# Fitting an antibody Fv to a charged helical site on a Flavobacteriaceae RNA-binding protein

This site poses a problem of mixed chemistry. Several glutamates, an arginine and an asparagine lie beside leucine, isoleucine and methionine side chains, nearly all on helices. A binder has to cover the greasy parts without stripping water from polar groups it cannot pair with. The target is an RNA-binding protein, or possibly one domain of it, from an unclassified member of the Flavobacteriaceae. All structures and outcomes here are model predictions, so experiments might show something different.

Target sequence: MSDEAKKIKSILGEFISKNALTDGIDSARIQESWRELMGENIDAYTKKISLQQDILVVKLTSSILRQELSYGKDKIIEMINESLGKDKVRDIRFV

Starting Fv: VH: EVQLLESGGGLVQPGGSLRLSCAASGFTFSTSEMSWVRQAPGKGLEWVSAILGVLGLKYYADSVKGRFTISRDNSKNTLYLQMNSLRDEDTAVYYCAKHQYRRERGLSDDWGQGTLVTVSS VL: DIQMTQSPSSLSASVGDRVTITCQASQDVSNRLNWYQQRPGKAPKLLIFEATNLQTGVPSRFSGSGSGTDFTFTISSLQPEDIATYYCQQNYDLVKTFGQGTKLEIK

Predicted structure:
């Protein structure tokens, strides 16, 4: 493997590690603020939150809430991104 | 500094209608969870309805579903309860309440002093 | 709806006594359990939220414990101003429910 190929591999490794860490921090910040942003009732039905790159996956224990929150996705995305201070979340999947 | 003032209670015959109001101040109204809770004379507390956060989702106790409608007017900072097809068992003091979670303070919970609704022939 | 059953329905105790009230939910409500105090002629007042967290300004003689379906509310040393009816409330479901209440009187 050439010296130039080793440098490219190292730069890609650092980029991947930084992005994985940033995604983990953003996911944790969303989880910590979820109750305050969404309120007591929605938080009580929220089983799991995970960030898959730019898609937030939210597991809800209520099928009715999955439907109702899906109609309000754009507002929820706006609230989350304002809380993060950046345009991280592009879409939400309620499962 | 949070203030909730209920009004609109009174005497009404069975089958009649009333609209309760709750004038609110001292907090961000449009994003708060708010509810109506009632208490029949000499009885315990019964949750009636709530309107949730910025999305304004609405939920009702089975005993009032289809007859009562919760709503709010964010421009007036006022919560409403439209009560139709009233029954004797709807006789109660009706409380307006505000609920808010803040990470630094926990669950904030503020109540009005209530308004009496009497349903009687 | 989630049924909330309080015990006892009424209780008489002396100033200084330890008072214990229990609340049982018909299904798992995690820690989403509140305790309210209602003095005669007054609106309810939140004392404890999330089963164990004391609300700001509430005296430390009040405490709560439990999770899931079984919850306990305790007054470590009863005071005259604690005459009230106490309610548990589950805040887990979209449709909230209160226990039937426990009326506390001073002997």
């Amino acid at each position: 493997m050439s010296d130039e190929a080793k440098k490219i591999k190292s730069i890609l490794g650092e980029f991947i590690s930084k992005n994985a860490l940033t995604d983990g921090i953003d996911s944790a910040r969303i989880q910590e603020s979820w109750r305050e942003l969404m309120g007591e009732n929605i938080d009580a039905y929220t089983k799991k939150i995970s960030l898959q790159q730019d898609i937030l996956v939210v597991k809800l224990t209520s099928s009715i809430l999955r439907q109702e929150l899906s109609y309000g996705k754009d507002k929820i995305i706006e609230m989350i991104n304002e809380s993060l201070g950046k345009d991280k979340v592009r879409d939400i999947r309620f499962v | 500094e949070v203030q909730l003032l209920e009004s609109g209670g009174g005497l009404v015959q069975p089958g009649g209608s009333l609209r309760l109001s709750c004038a609110a101040s001292g907090f961000t109204f449009s994003t708060s969870e708010m509810s109506w809770v009632r208490q029949a004379p000499g009885k315990g507390l019964e949750w009636v309805s709530a309107i949730l956060g910025v999305l304004g989702l609405k939920y009702y106790a089975d005993s009032v579903k289809g007859r009562f409608t919760i709503s709010r007017d964010n421009s007036k900072n006022t919560l409403y309860l439209q009560m139709n097809s009233l029954r004797d068992e709807d006789t109660a003091v009706y409380y307006c309440a505000k609920h808010q979670y803040r990470r630094e303070r926990g669950l904030s919970d503020d109540w009005g002093q209530g308004t009496l609704v009497t349903v009687s022939s | 709806d989630i049924q909330m059953t309080q015990s006892p329905s009424s209780l008489s105790a002396s100033v200084g006594d330890r008072v214990t009230i229990t609340c049982q939910a018909s299904q798992d409500v995690s820690n989403r359990l509140n305790w309210y105090q209602q003095r005669p002629g007054k609106a309810p007042k939140l004392l404890i939220f999330e089963a164990t967290n004391l609300q700001t300004g509430v005296p430390s003689r009040f405490s709560g414990s439990g999770s899931g379906t079984d919850f306990t509310f305790t007054i470590s040393s009863l005071q005259p101003e604690d005459i009230a009816t106490y309610y548990c409330q589950q805040n887990y479901d979209l449709v909230k429910t209160f226990g039937q209440g426990t009326k506390l009187e001073i002997k």

H: and L: mark the binder's heavy and light chains, and residues without a prefix are the target's. Numbering is sequential along each chain. Each step modifies the template, meaning the best design so far.

## Step 1: H:Tyr59→Arg/L:Arg32→Pro

For this binder, H:Tyr59→Arg/L:Arg32→Pro is predicted to hinder binding. In the template, H:Tyr59 in CDR-H2 hydrogen-bonds to Glu68. L:Arg32 in CDR-L1 forms salt bridges with Glu40 and Asp43 and rests on Ala44, though it lies near the like-charged Arg35. Proline cannot replace that charge pairing, which may matter, but the variant has no reliable pose to check. The template stays.

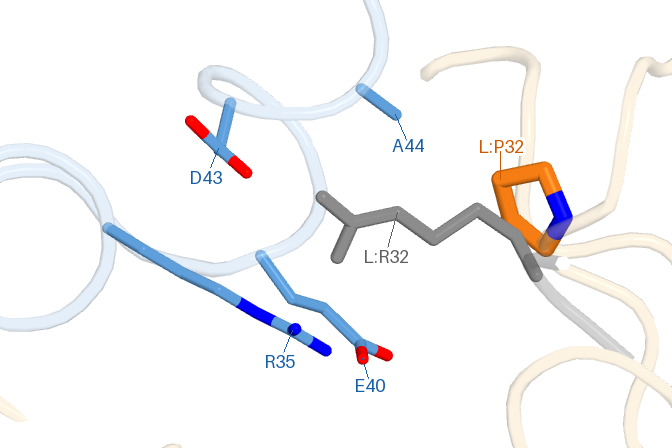
L:Arg32→Pro beside Arg35, Glu40, Asp43 and Ala44, with the old side chain gray, the new one orange and target residues blue. These views use one predicted model apiece and draw its polar contacts as dashes; a bond that most other predictions lack is treated as absent in the text.

## Step 2: H:Tyr101→Leu/L:Tyr92→Arg

Predicted affinity after H:Tyr101→Leu/L:Tyr92→Arg stands below the template's. H:Tyr101 in CDR-H3 lies against Arg35, Glu36 and Glu40, while L:Tyr92 in CDR-L3 only grazes Ala44 and Tyr45. Leucine offers those charged residues nothing polar, a plausible cost. With the variant's placement uncertain, either change could be responsible, and neither is kept.

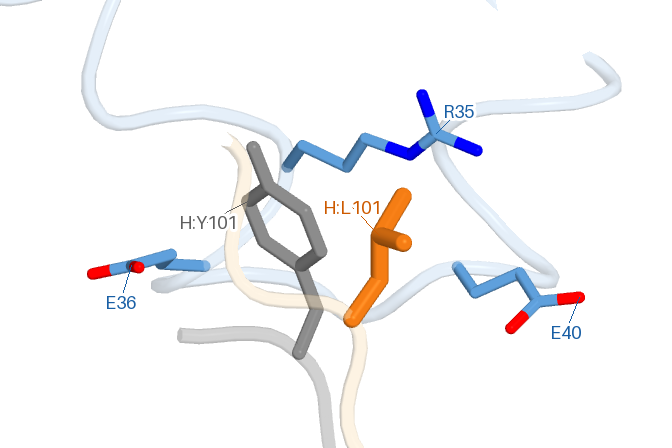
H:Tyr101→Leu with Arg35, Glu36 and Glu40.

## Step 3: H:Tyr101→Thr/L:Glu50→His/L:Asn91→Phe

If I had to sum up the prediction for H:Tyr101→Thr/L:Glu50→His/L:Asn91→Phe in a word, it'd be worse. Threonine shortens the reach of H:101, and histidine removes the negative charge that pairs L:Glu50 in CDR-L2 with Arg35. Phenylalanine adds bulk where L:Asn91 just brushes Glu40, Asn41 and Ala44. No trustworthy complex emerges to sort these possibilities, and all are dropped.

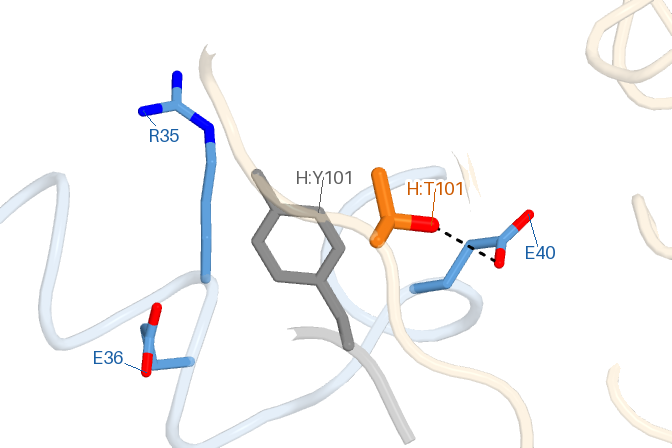
H:Tyr101→Thr with Arg35, Glu36 and Glu40.

## Step 4: H:Leu52→Ile/L:Arg32→Tyr/L:Gln55→Arg

What H:Leu52→Ile/L:Arg32→Tyr/L:Gln55→Arg does to modelled binding is reduce it. H:Leu52 in CDR-H2 sits against Asn41, and isoleucine branches closer to the backbone. L:Gln55 has no lasting contact to lose. As in step 1, L:Arg32 gives up its charge beside Glu40 and Asp43, making it a shared suspect, though the new pose is too uncertain to confirm this. The template is unchanged.

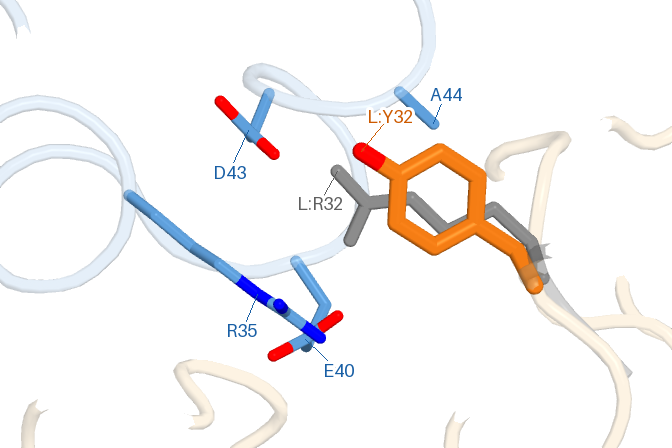
L:Arg32→Tyr, overlaid on the template's pose, with Arg35, Glu40, Asp43 and Ala44.

## Step 5: H:Leu52→Tyr/H:His99→Gln

Incorporating H:Leu52→Tyr/H:His99→Gln is expected to boost affinity. Tyrosine keeps the contact with Asn41 and extends to Ile42, while H:99 in CDR-H3 makes no stable contact before or after. H:Leu55 also picks up Met38 and Leu69. Elsewhere, H:Tyr101 leaves Glu36, H:Leu107 leaves Glu40, and L:Arg32 no longer crowds Arg35.

Broader hydrophobic packing by CDR-H2 is my inference, though the two changes are not tested separately. Both enter the template.

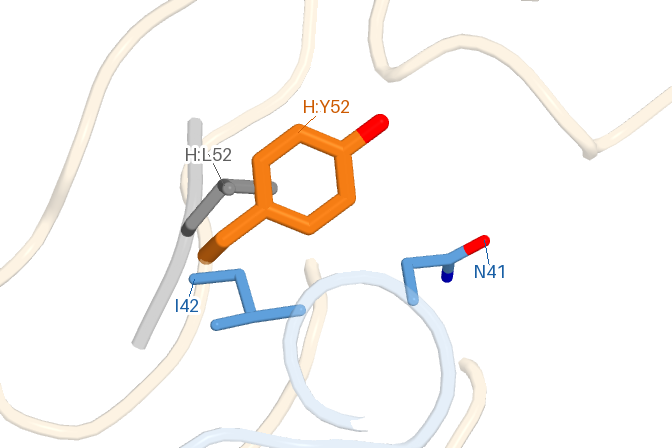
H:Leu52→Tyr with Asn41 and Ile42.

## Step 6: H:Tyr52→Trp/L:Asn91→His

If the binder is given H:Tyr52→Trp/L:Asn91→His, the model says it will likely bind the target far worse. H:Tyr52 covers Asn41 and Ile42, and L:Asn91 sits at the fringe of Asn41. Both replacements are larger, so they may crowd that asparagine from either chain. The model cannot dock the variant convincingly, and the step 5 template stays.

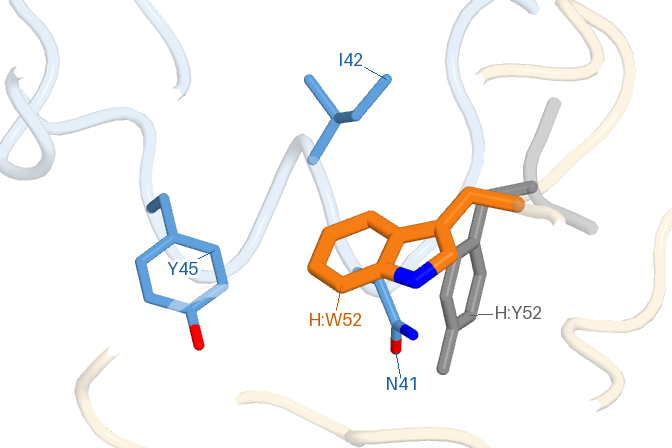
H:Tyr52→Trp with Asn41, Ile42 and Tyr45.

## Step 7: H:Arg102→Thr/L:Lys96→Thr

For this binder, H:Arg102→Thr/L:Lys96→Thr hinders predicted binding. H:102 in CDR-H3 trades a salt bridge with Glu36 for packing against Glu40. L:96 in CDR-L3 loses its hydrogen bond to Asn41 and has no regular partner left. Also gone are the bond from H:Glu33 to the Asn41 backbone, the L:Tyr92 backbone bond to Tyr45, and H:Leu55's contact with Leu69. Short, neutral threonines apparently cannot stand in for these long cationic donors, and neither is kept.

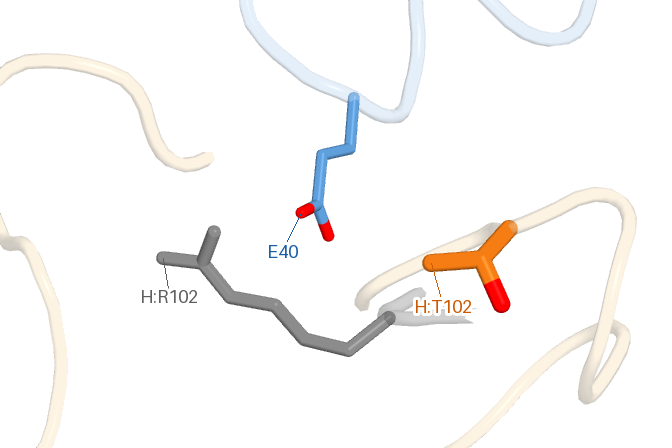
H:Arg102→Thr near Glu40, with the old binder overlaid on the new pose.

## Step 8: H:Tyr101→Trp/L:Leu94→Asp

Computed affinity after H:Tyr101→Trp/L:Leu94→Asp stands far below the template's. H:Tyr101 now leans on Arg35, and tryptophan puts a larger ring there. L:Leu94 in CDR-L3 nestles against Asn41, Ile42 and Tyr45, where aspartate would have to shed water to sit on a largely nonpolar surface. That looks the likelier problem, but there is no dependable structure to show it. Both changes are discarded.

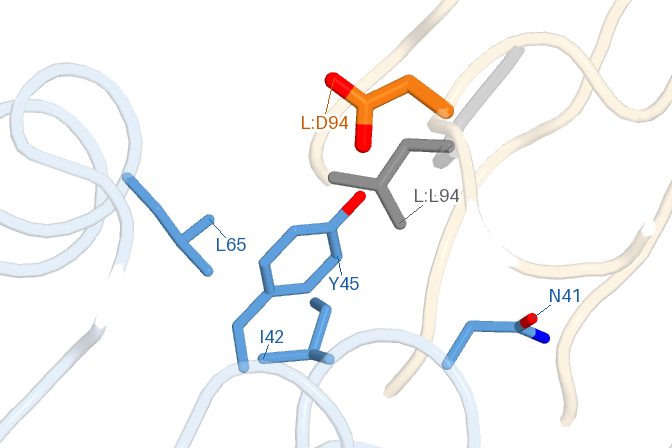
L:Leu94→Asp, overlaid on the template's pose, with Asn41, Ile42, Tyr45 and Leu65.

## Step 9: H:Leu55→Thr/L:Tyr92→Trp

My short summary of the prediction for H:Leu55→Thr/L:Tyr92→Trp is much worse. H:Leu55 in CDR-H2 fills a mostly hydrophobic patch formed by Met38, Leu69, Gly72, Lys75 and Ile76. Smaller, more polar threonine probably fills it poorly. L:Tyr92 bonds to Tyr45 through its backbone, which tryptophan could in principle preserve, but the variant's binding mode is unresolved. The template stays.

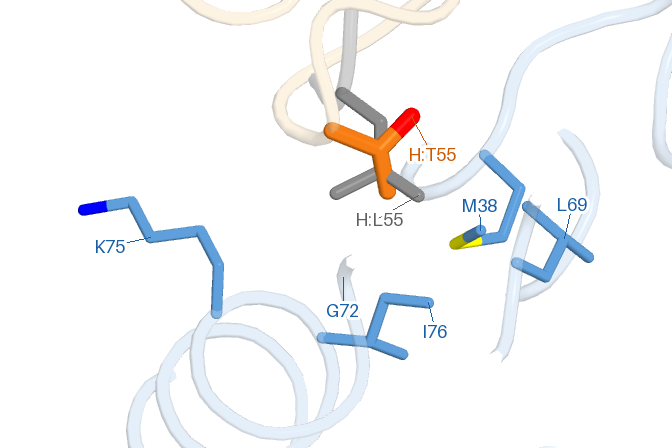
H:Leu55→Thr with Met38, Leu69, Gly72, Lys75 and Ile76.

## Step 10: H:Gly53→Pro/H:Arg103→Phe/L:Lys96→Tyr

What H:Gly53→Pro/H:Arg103→Phe/L:Lys96→Tyr does to predicted binding is reduce it sharply. Proline restricts the CDR-H2 backbone where glycine skims Leu37 and Met38. Phenylalanine cannot form the salt bridge that H:Arg103 in CDR-H3 makes with Glu32, and tyrosine replaces the L:Lys96 amine that bonds to Asn41. Any of these could hurt, and without a credible pose I cannot rank them. None is retained.

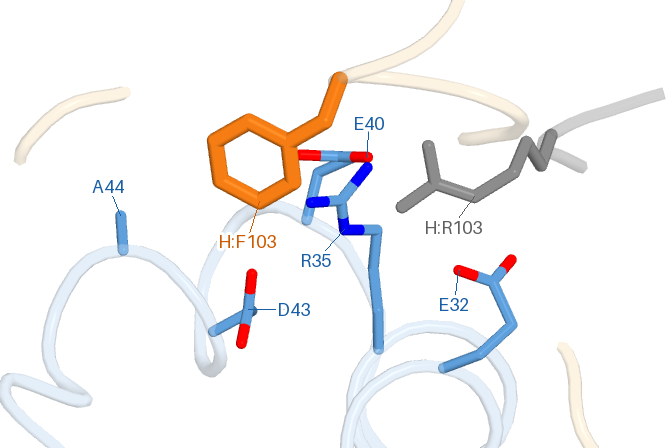
H:Arg103→Phe, overlaid on the template's pose, with Glu32, Arg35, Glu40, Asp43 and Ala44.

## Step 11: H:Leu55→Trp/H:Leu57→Tyr

Incorporating H:Leu55→Trp/H:Leu57→Tyr is expected to cut affinity substantially. H:Leu55 already fits against the helix surface around Gly72, and nearby H:Leu57 lightly touches Ile42, Leu65, Glu68 and Leu69. Two aromatic rings may be more than this space can hold, although the model finds no firm arrangement that would reveal a clash. Both leucines stay.

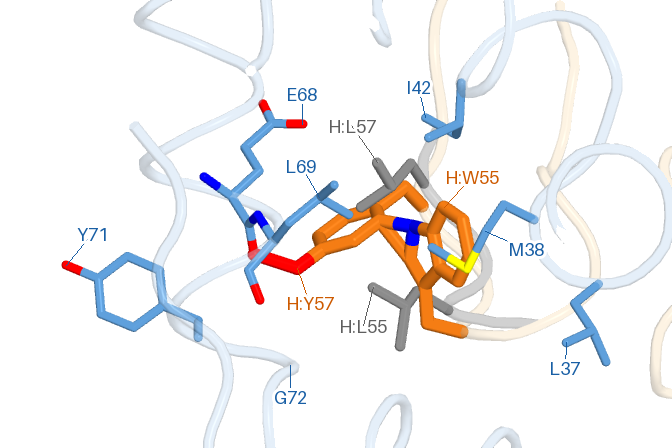
H:Leu55→Trp/H:Leu57→Tyr with Leu37, Met38, Ile42, Glu68, Leu69, Tyr71 and Gly72.

## Step 12: H:Leu55→Lys/H:Tyr101→Leu/L:Asp93→Gly

Given H:Leu55→Lys/H:Tyr101→Leu/L:Asp93→Gly, the binder is predicted to bind the target worse. Lysine brings a positive charge to the hydrophobic patch, next to the target's own Lys75. H:101 loses the ring that lies on Arg35, and L:93 loses a side chain that only skirts Tyr45. The pose is again uncertain, and the template stays. Smaller, larger and charged replacements for H:Leu55 all appear in losing variants, suggesting that leucine suits this spot, though none is tested alone.

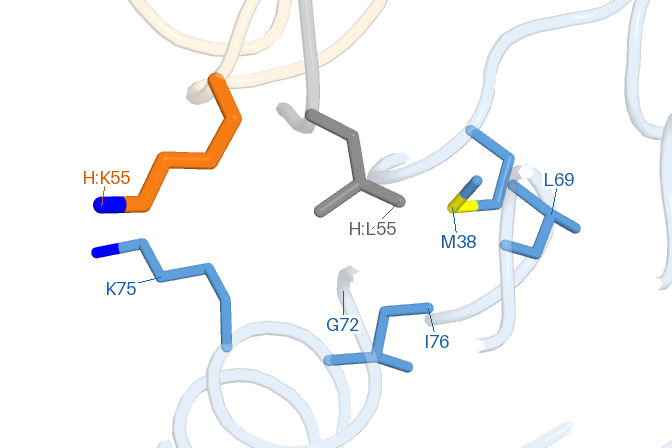
H:Leu55→Lys, overlaid on the template's pose, with Met38, Leu69, Gly72, Lys75 and Ile76.

## Step 13: H:Tyr59→Phe/H:Arg102→Tyr

For this binder, H:Tyr59→Phe/H:Arg102→Tyr hinders binding in the model. Without its hydroxyl, H:59 loses the hydrogen bond to Glu68 and settles against Ile64. H:102 loses its salt bridge to Glu36 and finds no consistent replacement. Packing also lapses between H:Val54 and Lys75, H:Leu55 and Leu69, and H:Tyr101 and Arg35. The new nonpolar contact seemingly fails to repay these losses, and neither change is kept.

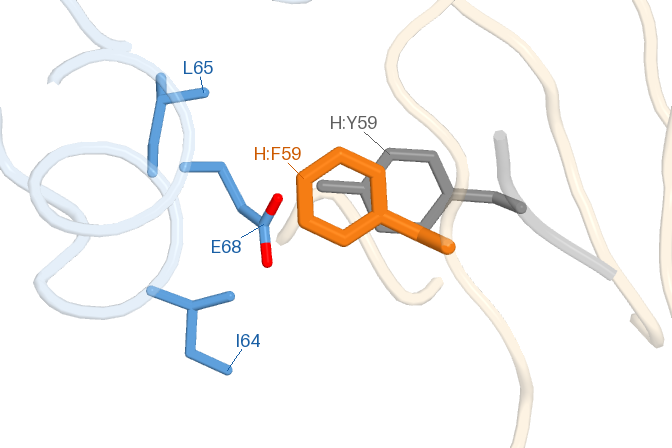
H:Tyr59→Phe with Ile64, Leu65 and Glu68.

## Step 14: H:Val54→Ala/H:Tyr101→Gln

Predicted affinity after H:Val54→Ala/H:Tyr101→Gln stands far above the template's. H:Val54 in CDR-H2 touches Leu37, Lys75 and Met79 and has a backbone-to-backbone hydrogen bond with Leu37. Alanine keeps both Leu37 interactions, gives up the other packing and adds a backbone bond with Glu36. H:Leu55 gains packing and a backbone bond with Leu37 while leaving Leu69 and Gly72, and H:Leu57 settles on Ile42.

H:Gln101 only brushes Glu40, so the ring on Arg35 is dispensable here, as is the H:Arg102 salt bridge to Glu36, which also disappears. Perhaps the smaller side chains let CDR-H2 seat more closely, but I cannot credit either change alone. Both enter the template.

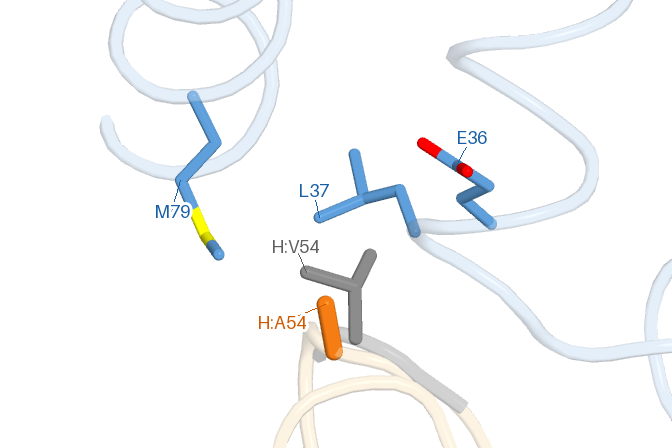
H:Val54→Ala with Glu36, Leu37 and Met79, with the old binder overlaid on the new pose.

## Step 15: H:Ser30→Arg/H:Glu33→Asp/H:Gln101→Lys

In a word, the prediction for H:Ser30→Arg/H:Glu33→Asp/H:Gln101→Lys is better. H:Lys101 forms a salt bridge with Glu36. In CDR-H1, the shorter H:Asp33 packs less widely but keeps its hydrogen bonds to the Glu40 and Asn41 backbone and the Asn41 side chain, without holding its charge close to Glu40. H:Arg30 just reaches Leu37 and Met79, where serine had no regular contact.

H:Thr31 gains packing on Leu37 and H:Ala54 on Met79, while the backbone bonds gained in step 14 and H:Leu55's packing on Leu37 are lost. Better charge matching is a reasonable explanation for the net gain. All three changes are kept.

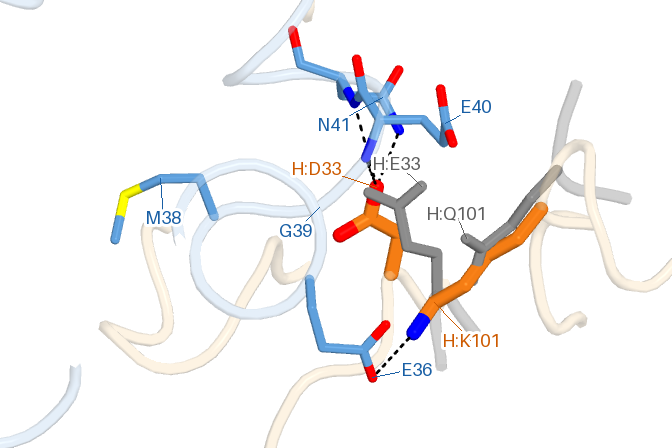
H:Glu33→Asp/H:Gln101→Lys with Glu36, Met38, Gly39, Glu40 and Asn41.

## The resulting design

The best design overall combines steps 5, 14 and 15 and leaves the light chain untouched. Its interface is modelled with confidence, and it is predicted to bind far better than the starting Fv.

Final Fv: VH: EVQLLESGGGLVQPGGSLRLSCAASGFTFRTSDMSWVRQAPGKGLEWVSAIYGALGLKYYADSVKGRFTISRDNSKNTLYLQMNSLRDEDTAVYYCAKQQKRRERGLSDDWGQGTLVTVSS VL: DIQMTQSPSSLSASVGDRVTITCQASQDVSNRLNWYQQRPGKAPKLLIFEATNLQTGVPSRFSGSGSGTDFTFTISSLQPEDIATYYCQQNYDLVKTFGQGTKLEIK

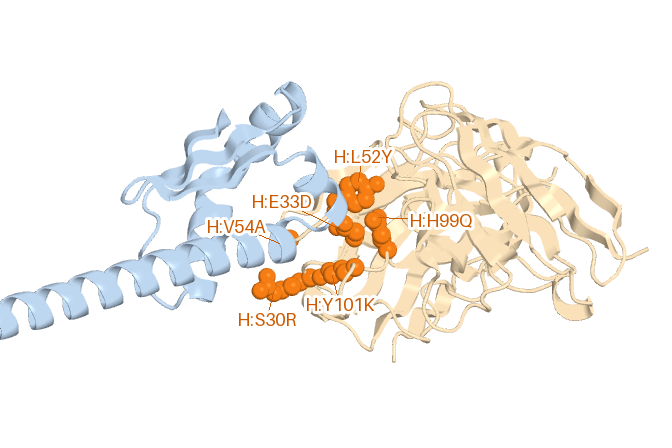
The final complex, with the target pale blue, the binder pale orange and side chains that differ from the start as orange spheres.

## What this target wants from a binder

The predictions favor polar partners around Asn41: a short carboxylate at H:33 that also bonds to the target backbone, with H:Gln99 and L:Lys96 bonding to the asparagine. They favor long cationic side chains toward the glutamates, with H:Lys101 on Glu36 and H:Arg103 on both Glu32 and Glu36, despite nearby Arg35. Hydroxyls link H:Thr31 to Glu36 and H:Tyr59 to Glu68.

The nonpolar surface appears to want a close fit. H:Tyr52, H:Leu57 and L:Leu94 gather around Ile42, and H:Leu55 covers Met38, Lys75 and Ile76. A small residue at H:54 accompanies backbone bonding to Leu37.

Bearing in mind that every change is tested alongside others, the predictions argue against tryptophan at H:52, H:55 or H:101, polar or charged replacements for H:Leu55 and L:Leu94, and removing the groups that bond to Asn41 or the target's glutamates.